# Antibody Fv designs against subunit S of a type I restriction-modification system

Target, bacterial subunit S (possibly a single domain of it): MVTEKQIKRCNAQLLFASNIRRIRLEKGFTQERVAELADLHTNYVSSVERGERNISICNIERIAFALDVPMSRLLEAV

Starting Fv, with each chain numbered sequentially: VH: EVKLVESGPELKKPGETVKISCKASGFTSTKADMNWVKQAPGKGLKWMGWIFLGDGNPTYADDFKGRFAFSLETSASTAYLQINNLKNEDTATYFCARRVFGRDRSVYWGQGTTLTVSS VL: DIVMTQAPATLSVTPGDRVSLSCRASQSIKDSLYWYQQKSHESPRLLLKYGSELESGIPSRFSGSGSGSDFTLTINSVEPEDVGMYYCQNTYGAIHTFGGGTKLEIK

Backbone model:
Amino acid sequence: MVTEKQIKRCNAQLLFASNIRRIRLEKGFTQERVAELADLHTNYVSSVERGERNISICNIERIAFALDVPMSRLLEAV
Amino acid sequence: EVKLVESGPELKKPGETVKISCKASGFTSTKADMNWVKQAPGKGLKWMGWIFLGDGNPTYADDFKGRFAFSLETSASTAYLQINNLKNEDTATYFCARRVFGRDRSVYWGQGTTLTVSS
Amino acid sequence: DIVMTQAPATLSVTPGDRVSLSCRASQSIKDSLYWYQQKSHESPRLLLKYGSELESGIPSRFSGSGSGSDFTLTINSVEPEDVGMYYCQNTYGAIHTFGGGTKLEIK
């Protein structure tokens, strides 16, 4: 049995971080623009892109809306 | 009742400048960009670019880099398209289109501004 | 830039027909596609988002399918009021190109 303290950064966090950074750059958006469109702080978006956040499903939705893509695209294997 | 109202028809000569306005009313969200779209007589839609309402930074399609400028007057809820050094091929209808982000995402269009450039 | 190709250029139909309009992207755009209708002397009207999500207020006879590089707009039973031009637009990246359009007309 693994305690929650032994669960570090999971593959989903890294996959999500990579996907939003790639999509954001493809669209020509700054982290500031994504944060504004998603009602998040820029520092939060930055930390998510570094894979440092276990992001909530509601914040996934906010970022998907900000990037104008379906939520599913943020979790696709690349 | 959201609404985009563009300025009226323009008749110009080559070499002149035109500034087309697009006034927004009824929108509850400013999380949007304003797009400009050209439609030459009898032709299809051609995307010119956008300007983000949040910071006023424009993005232009390659064919519209140079003589074309997008700007905002946020206090008047108005976006502008300026075309310098007008040419005959600028004769077209110009639409503004507001892309709203978020849960209520959609695209709203102005009625179009007809520009005629002739000598 | 991603090139959007629409076919056919003109589609002549009888009311009640089921019709399909094609839109093809020069590379995968995933599901980043909008569909518009433009009637004569009018502004375009948004029909579908993400290739298949129906815009509020659009009749259910309109539907969209496809992803990647091949997309289809289907009108299940064409009505006379559907006459006009239909455009697809990619929204995948920073440059949002339109297709050349398909003209729908009644025989």

Every structure and effect described here was predicted, and none rests on a binding measurement.

## Design 1

Heavy-chain G54Q was combined with light-chain D31M, Y50P and A94R. On the target, G54 had grazed E36, D31 had met P70, Y50 had covered D68, V69 and P70, and A94 had lain against K27 with a backbone hydrogen bond to E26.

The design ranked far lower than the start and could not be placed reliably. Trading a broad aromatic contact for backbone-constraining proline was one plausible cause.

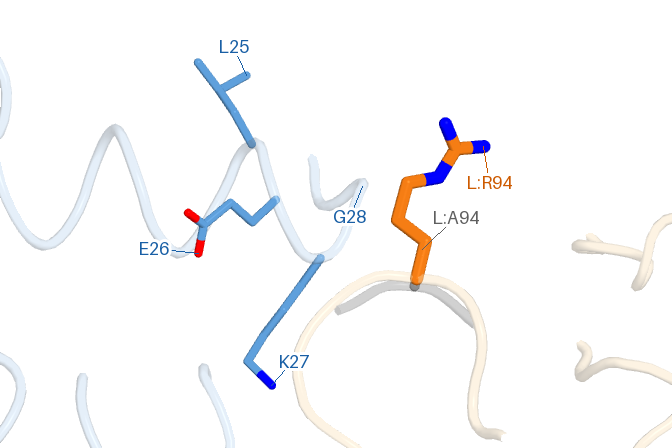
Light-chain A94R, overlaid on the earlier pose near target E26 and K27, with the old side chain gray, the new one orange and target residues blue. The close-ups each come from a single predicted structure, whose polar contacts are dashed; the description keeps to bonds found in a majority of the models.

## Design 2

The swaps were heavy-chain F101Y and light-chain S32D and G93T. F101 had rested against target F29, L37 and D68, S32 had hydrogen-bonded to target R73, and G93 had skimmed target E26 and K27.

This combination outperformed the start in silico and was carried forward. Y101 kept the ring's contacts and added a hydrogen bond to target R33, while D32 formed salt bridges with target K27 and R73. Either could have helped; T93 stayed peripheral. Heavy-chain D33 also replaced D55 as the salt-bridge partner of target R33.

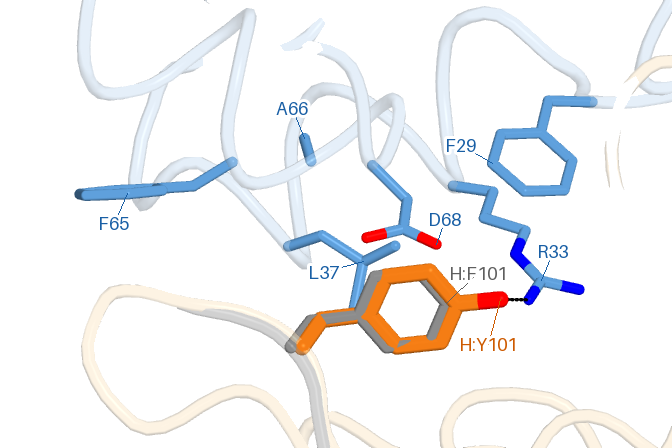
Heavy-chain F101Y among target F29, R33, L37 and D68.

## Design 3

Heavy-chain F52L, G54E and R103D accompanied light-chain Y50R. On the target, F52 had contacted R33, E36 and L37, G54 had brushed E36, R103 had reached E61 and F65, and Y50 had hydrogen-bonded to D68 and the V69 backbone.

It came out far behind in the prediction, with no dependable pose. Two aromatic rings were gone, and the new acids may have been repelled by target E36 and E61.

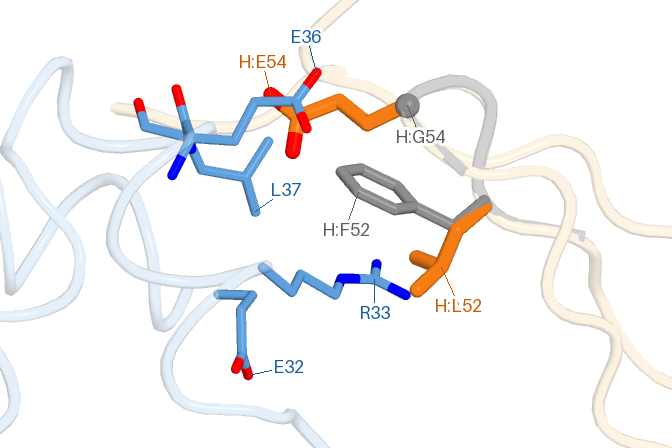
Heavy-chain F52L and G54E, overlaid on the earlier pose beside target R33, E36 and L37.

## Design 4

Heavy-chain G54S and R99K were joined by light-chain K30S and D31T. G54 had grazed target E36, R99 had paired with target D68, K30 had met target R73 and E76, and D31 had skimmed target P70 and R73.

The design ranked higher and became the best design so far. S54 settled against target E36, which also gained a salt bridge from heavy-chain K31. K99 kept its charge pair and nestled against target D68. S30 lost the bridge to target E76, and T31 stayed marginal. Closer fits at the two acids may have outweighed that loss.

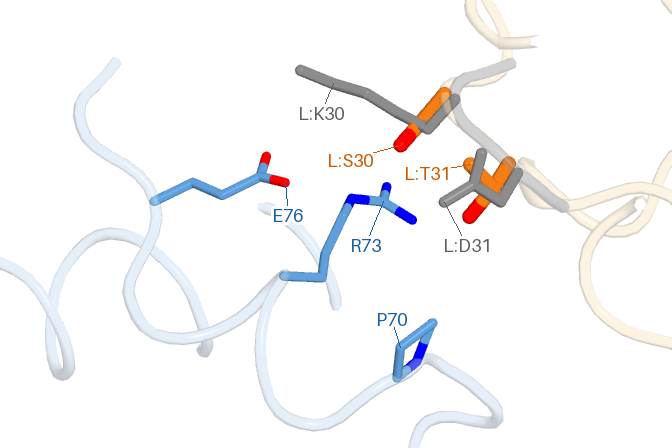
Light-chain K30S and D31T near target P70, R73 and E76.

## Design 5

The heavy chain received S54A, K99L and R103E. S54 had touched target E36, K99 had paired with target D68, and R103 had bridged to target E61 while lying against F65.

Together these were predicted to weaken binding greatly. A54 and E103 kept their packing, but L99 lost contact and both salt bridges vanished. Leaving target D68 without its lysine and putting an acid near target E61 were likely costs.

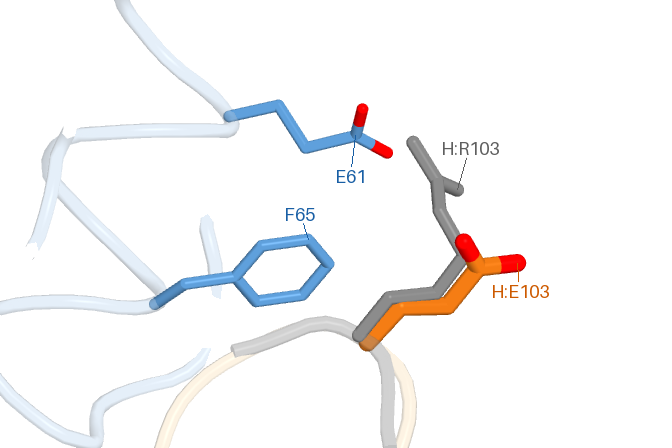
Heavy-chain R103E beside target E61 and F65.

## Design 6

Heavy-chain D55Q and Y101V came with light-chain T93R. Y101 had spanned target F29, L37 and D68, whereas D55 and T93 had made only glancing contacts.

The result ranked worse than design 4. V101 reached target L37 and F65 but no longer F29 or D68, suggesting that valine was too short to replace the ring. Q55 and R93 remained peripheral.

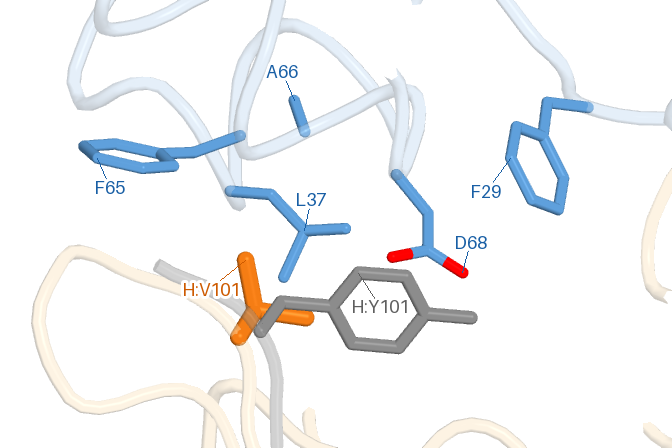
Heavy-chain Y101V among target F29, L37, F65 and D68.

## Design 7

This design carried heavy-chain S54T, G102N and R105Y, plus light-chain T93D. S54 had rested on target E36, G102 and R105 had brushed target F65, and T93 had skimmed target E26 and K27.

It underperformed design 4 in silico. T54 kept its contact and Y105 leaned on target F65, but heavy-chain Y101 moved from target D68 to A66, and heavy-chain R103 lost its salt bridge. The altered CDR-H3 loop may have fitted less well.

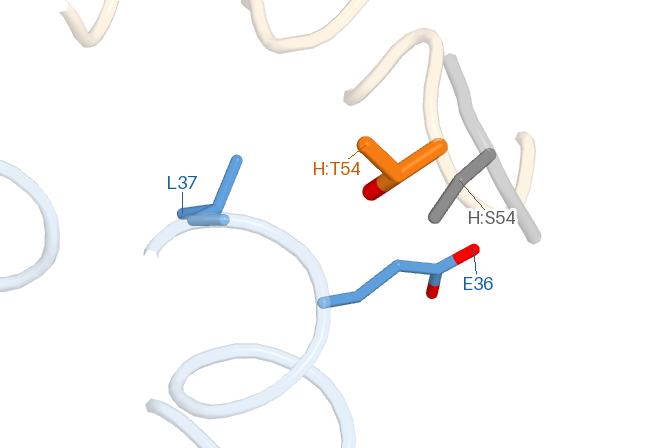
Heavy-chain S54T next to target E36 and L37.

## Design 8

Heavy-chain F52N and Y101P were paired with light-chain Y34F. On the target, F52 had covered R33 and L37, Y101 had met F29, L37 and D68, and Y34 had hydrogen-bonded to D68.

The prediction put it far behind. N52 made only faint contact, P101 met just target F65, and F34, lacking the hydroxyl, could not bond to target D68. Lost aromatic surface and that missing bond probably compounded each other.

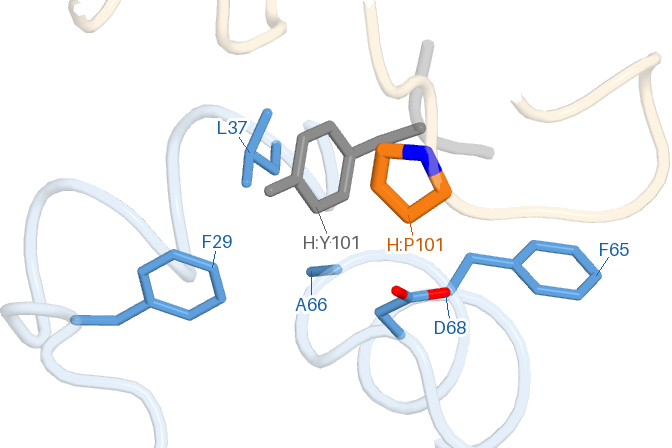
Heavy-chain Y101P with target F29, L37, F65 and D68.

## Design 9

The swaps were heavy-chain D55N and light-chain D32T and Y34V. D55 had grazed target R33, D32 had bridged target K27 and R73, and Y34 had bonded to target D68.

This ranked far lower than design 4. N55 and V34 fell out of contact, and T32 merely brushed target R73. The light chain's lost polar anchors were the likeliest explanation.

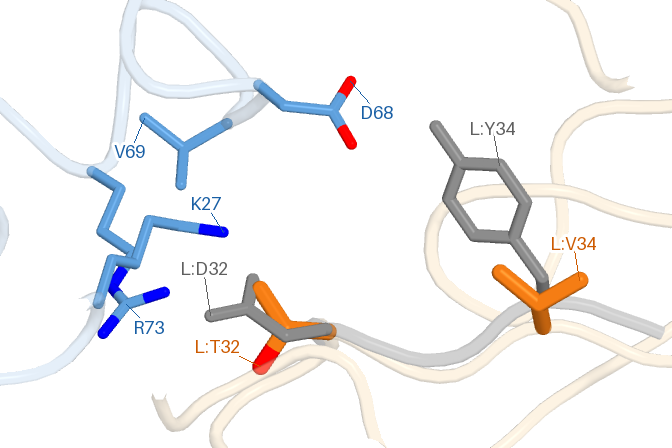
Light-chain D32T and Y34V near target K27, D68 and R73.

## Design 10

Heavy-chain G102Y and R103V went in with light-chain T91P. G102 had skimmed target F65, R103 had engaged target E61 and F65, and T91 had made a backbone hydrogen bond to target K27.

Predicted binding weakened. P91 preserved the backbone bond and Y102 lay against target F65, but V103 had no salt bridge. Heavy-chain K31 also lost target D39 and Y101 lost target D68, so the cost may have been spread across the interface.

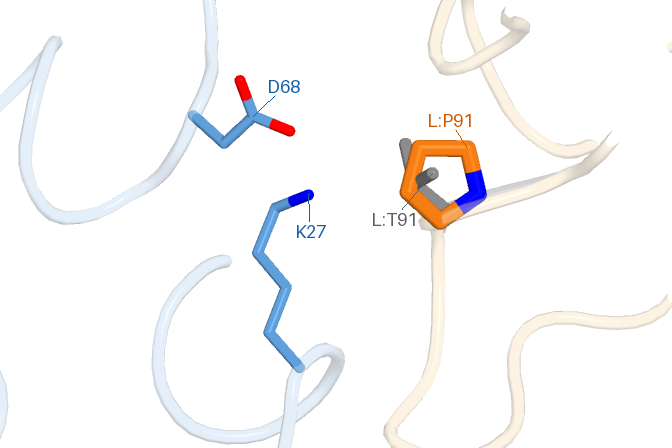
Light-chain T91P beside target K27 and D68.

## Design 11

Heavy-chain F52I and G102K were combined with light-chain Y92F. On the target, F52 had contacted R33 and L37, G102 had grazed F65, and Y92 had lain against E26 and R73.

The ranking was essentially unchanged, and design 4 was retained. I52 kept only target R33, F92 kept only target E26, and heavy-chain R103 disengaged. A new salt bridge from K102 to target D39 may have offset these losses.

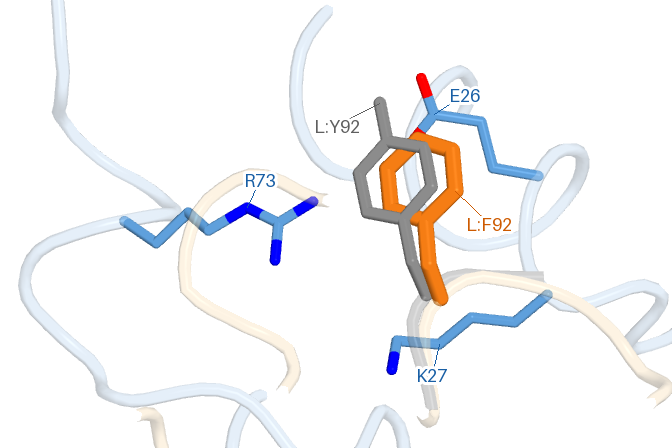
Light-chain Y92F near target E26, K27 and R73.

## Design 12

Heavy-chain R103S and R105K accompanied light-chain S30Q and Y92F. R103 had met target E61 and F65, R105 had brushed target F65 and D68, and both S30 and Y92 had touched target R73.

It came out behind in the prediction. Q30 and light-chain T31 gained hydrogen bonds to target R73, though F92 left it. S103 and K105 lost contact and heavy-chain Y101 slipped off target D68, so a looser CDR-H3 may have outweighed the gains.

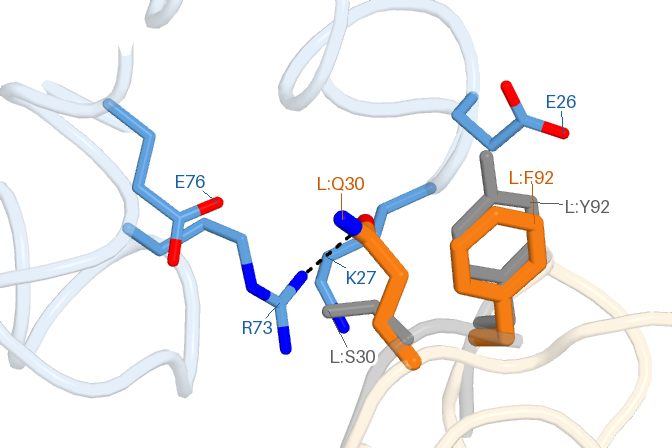
Light-chain Y92F and S30Q with target E26, K27, R73 and E76.

## Design 13

Here the swaps were heavy-chain F52Q and R105T and light-chain Y92W. F52 had covered target R33 and L37, R105 had been marginal, and Y92 had met target E26 and R73.

The design ranked worse. T105 and W92 reproduced the old contacts, but Q52 lost target L37, perhaps because a polar amide suited that greasy surface poorly. Heavy-chain K31 also lost its bridge to target E36.

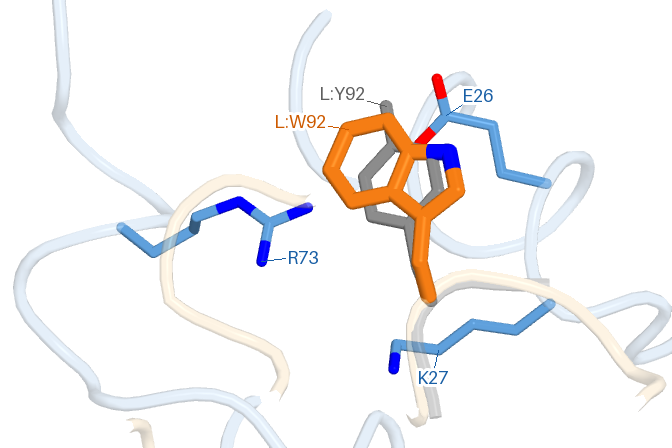
Light-chain Y92W beside target E26, K27 and R73.

## Design 14

Heavy-chain S54N was paired with light-chain T93S. S54 had rested on target E36, and T93 had skimmed target E26 and K27.

It finished about level with design 4, which was kept. N54 added a hydrogen bond to target E36, while S93 stayed peripheral and heavy-chain K99 sat less snugly on target D68. An exposed hydrogen bond competes with water and may have added little.

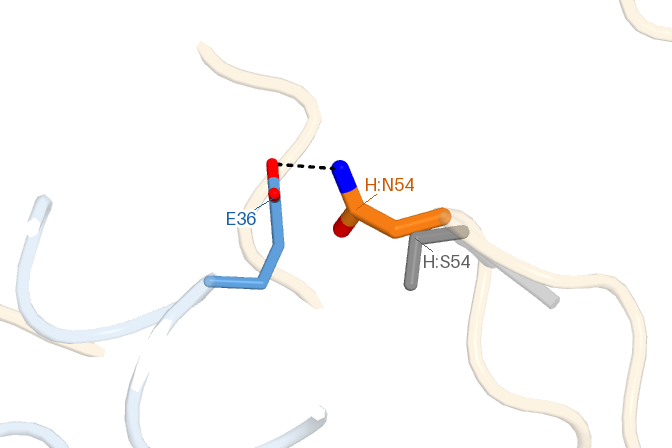
Heavy-chain S54N facing target E36.

## Design 15

Heavy-chain F52W came with light-chain D32N and A94Y. On the target, F52 had touched R33 and L37, D32 had paired with K27 and R73, and A94 had grazed E26, K27 and G28.

The swaps were predicted to weaken binding sharply. W52 held its contacts and Y94 made a backbone hydrogen bond to target E26, but N32 lost the salt bridges. As in design 9, the missing charge was a likely cause, although heavy-chain K31 and S54 also let go of target E36.

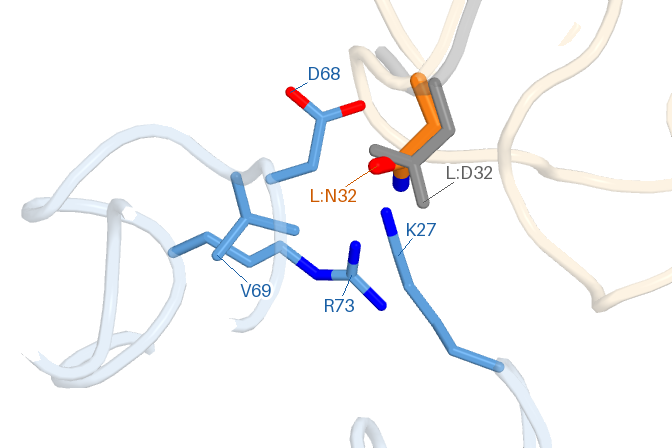
Light-chain D32N among target K27, D68, V69 and R73.

## Design 16

The swaps were heavy-chain L53I and light-chain Y92A. L53 had made no lasting contact, while Y92 had lain against target E26 and R73.

This design came out ahead in the prediction and replaced design 4 as the best design so far. I53 stayed off the target, and A92 only brushed target E26 and K27. The contacts did not explain the gain, and neither swap was tested alone.

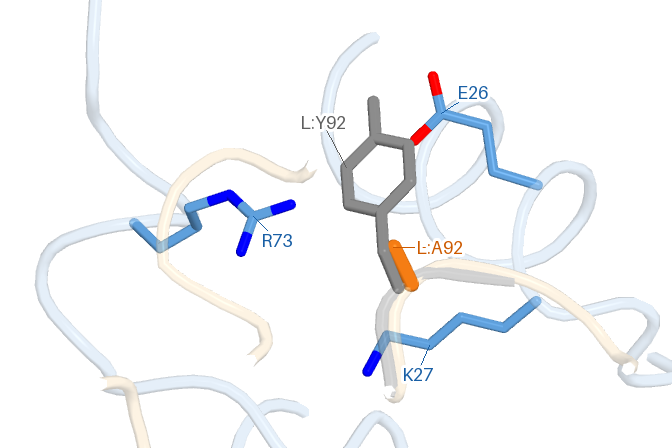
Light-chain Y92A near target E26, K27 and R73.

## Design 17

Heavy-chain A32Q and Y101K were joined by light-chain Y34N. A32 had grazed target L37, Y101 had touched L37 and hydrogen-bonded to target R33, and Y34 had bonded to target D68.

It fell far below design 16 in the ranking. Q32 stayed marginal, K101 moved to target F65 and the L37 backbone, and N34 lost contact. Heavy-chain K31 also left target E36 and L37. Removing both tyrosines probably undermined the fit.

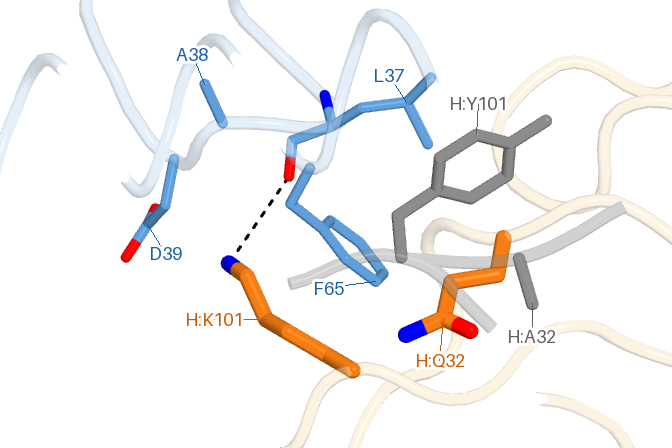
Heavy-chain Y101K and A32Q near target L37, D39 and F65, with the old binder overlaid on the new pose.

## Design 18

The heavy chain received K31A, S54A, R103N and R105G. On the target, K31 had engaged E36, L37 and D39, S54 had bonded to E36, R103 had met E61 and F65, and R105 had touched F65.

The design ranked about the same as design 16, which was kept. A54 and N103 retained their packing, but A31 only grazed target L37 and G105 lost contact. The lost salt bridges and hydrogen bonds apparently contributed little overall.

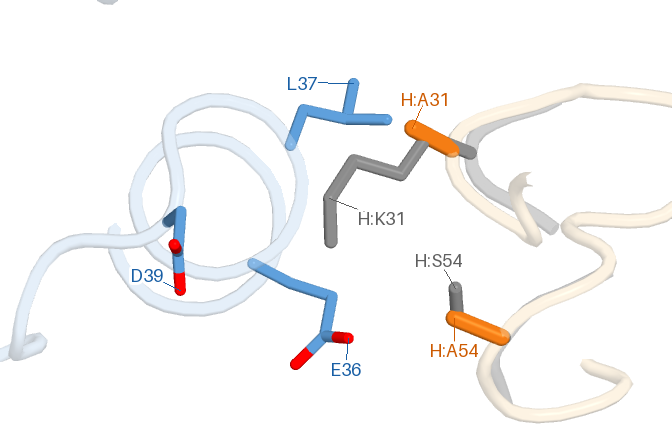
Heavy-chain K31A and S54A beside target E36, L37 and D39.

## What the predictions favored

Design 16 was the overall best, ranking far above the start with a confidently modelled interface. It carried heavy-chain L53I, G54S, R99K and F101Y and light-chain K30S, D31T, S32D, Y92A and G93T.

Final sequence: VH: EVKLVESGPELKKPGETVKISCKASGFTSTKADMNWVKQAPGKGLKWMGWIFISDGNPTYADDFKGRFAFSLETSASTAYLQINNLKNEDTATYFCARKVYGRDRSVYWGQGTTLTVSS VL: DIVMTQAPATLSVTPGDRVSLSCRASQSISTDLYWYQQKSHESPRLLLKYGSELESGIPSRFSGSGSGSDFTLTINSVEPEDVGMYYCQNTATAIHTFGGGTKLEIK

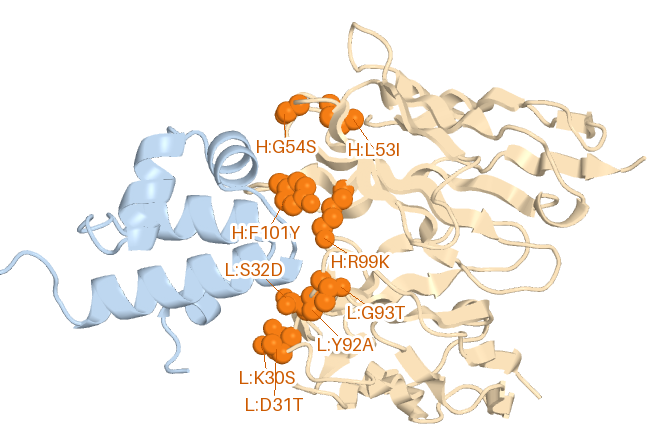
The final complex, with the target pale blue, the binder pale orange and side chains that differ from the start as orange spheres.

Because swaps came in groups, these preferences were inferred from patterns. The predictions favored surrounding target D68 with a positive charge at heavy-chain 99 and hydrogen-bonding tyrosines at light-chain 34 and 50. They also favored an aspartate at light-chain 32 between target K27 and R73. Target F29, R33 and L37 were served by aromatic heavy-chain W50, F52 and Y101, with heavy-chain D33 supplying a countercharge to R33.

Other positions appeared more forgiving. Heavy-chain 54 accepted serine, asparagine or alanine, light-chain 92 needed no ring, and the salt bridges of heavy-chain K31 and R103 could be given up together at little predicted cost.

The predictions argued against neutralizing light-chain D32 or heavy-chain K99, replacing light-chain Y34 or Y50, or removing the ring at heavy-chain 101. They also disfavored polar amides at heavy-chain 52 and acids at heavy-chain 103, near target E61.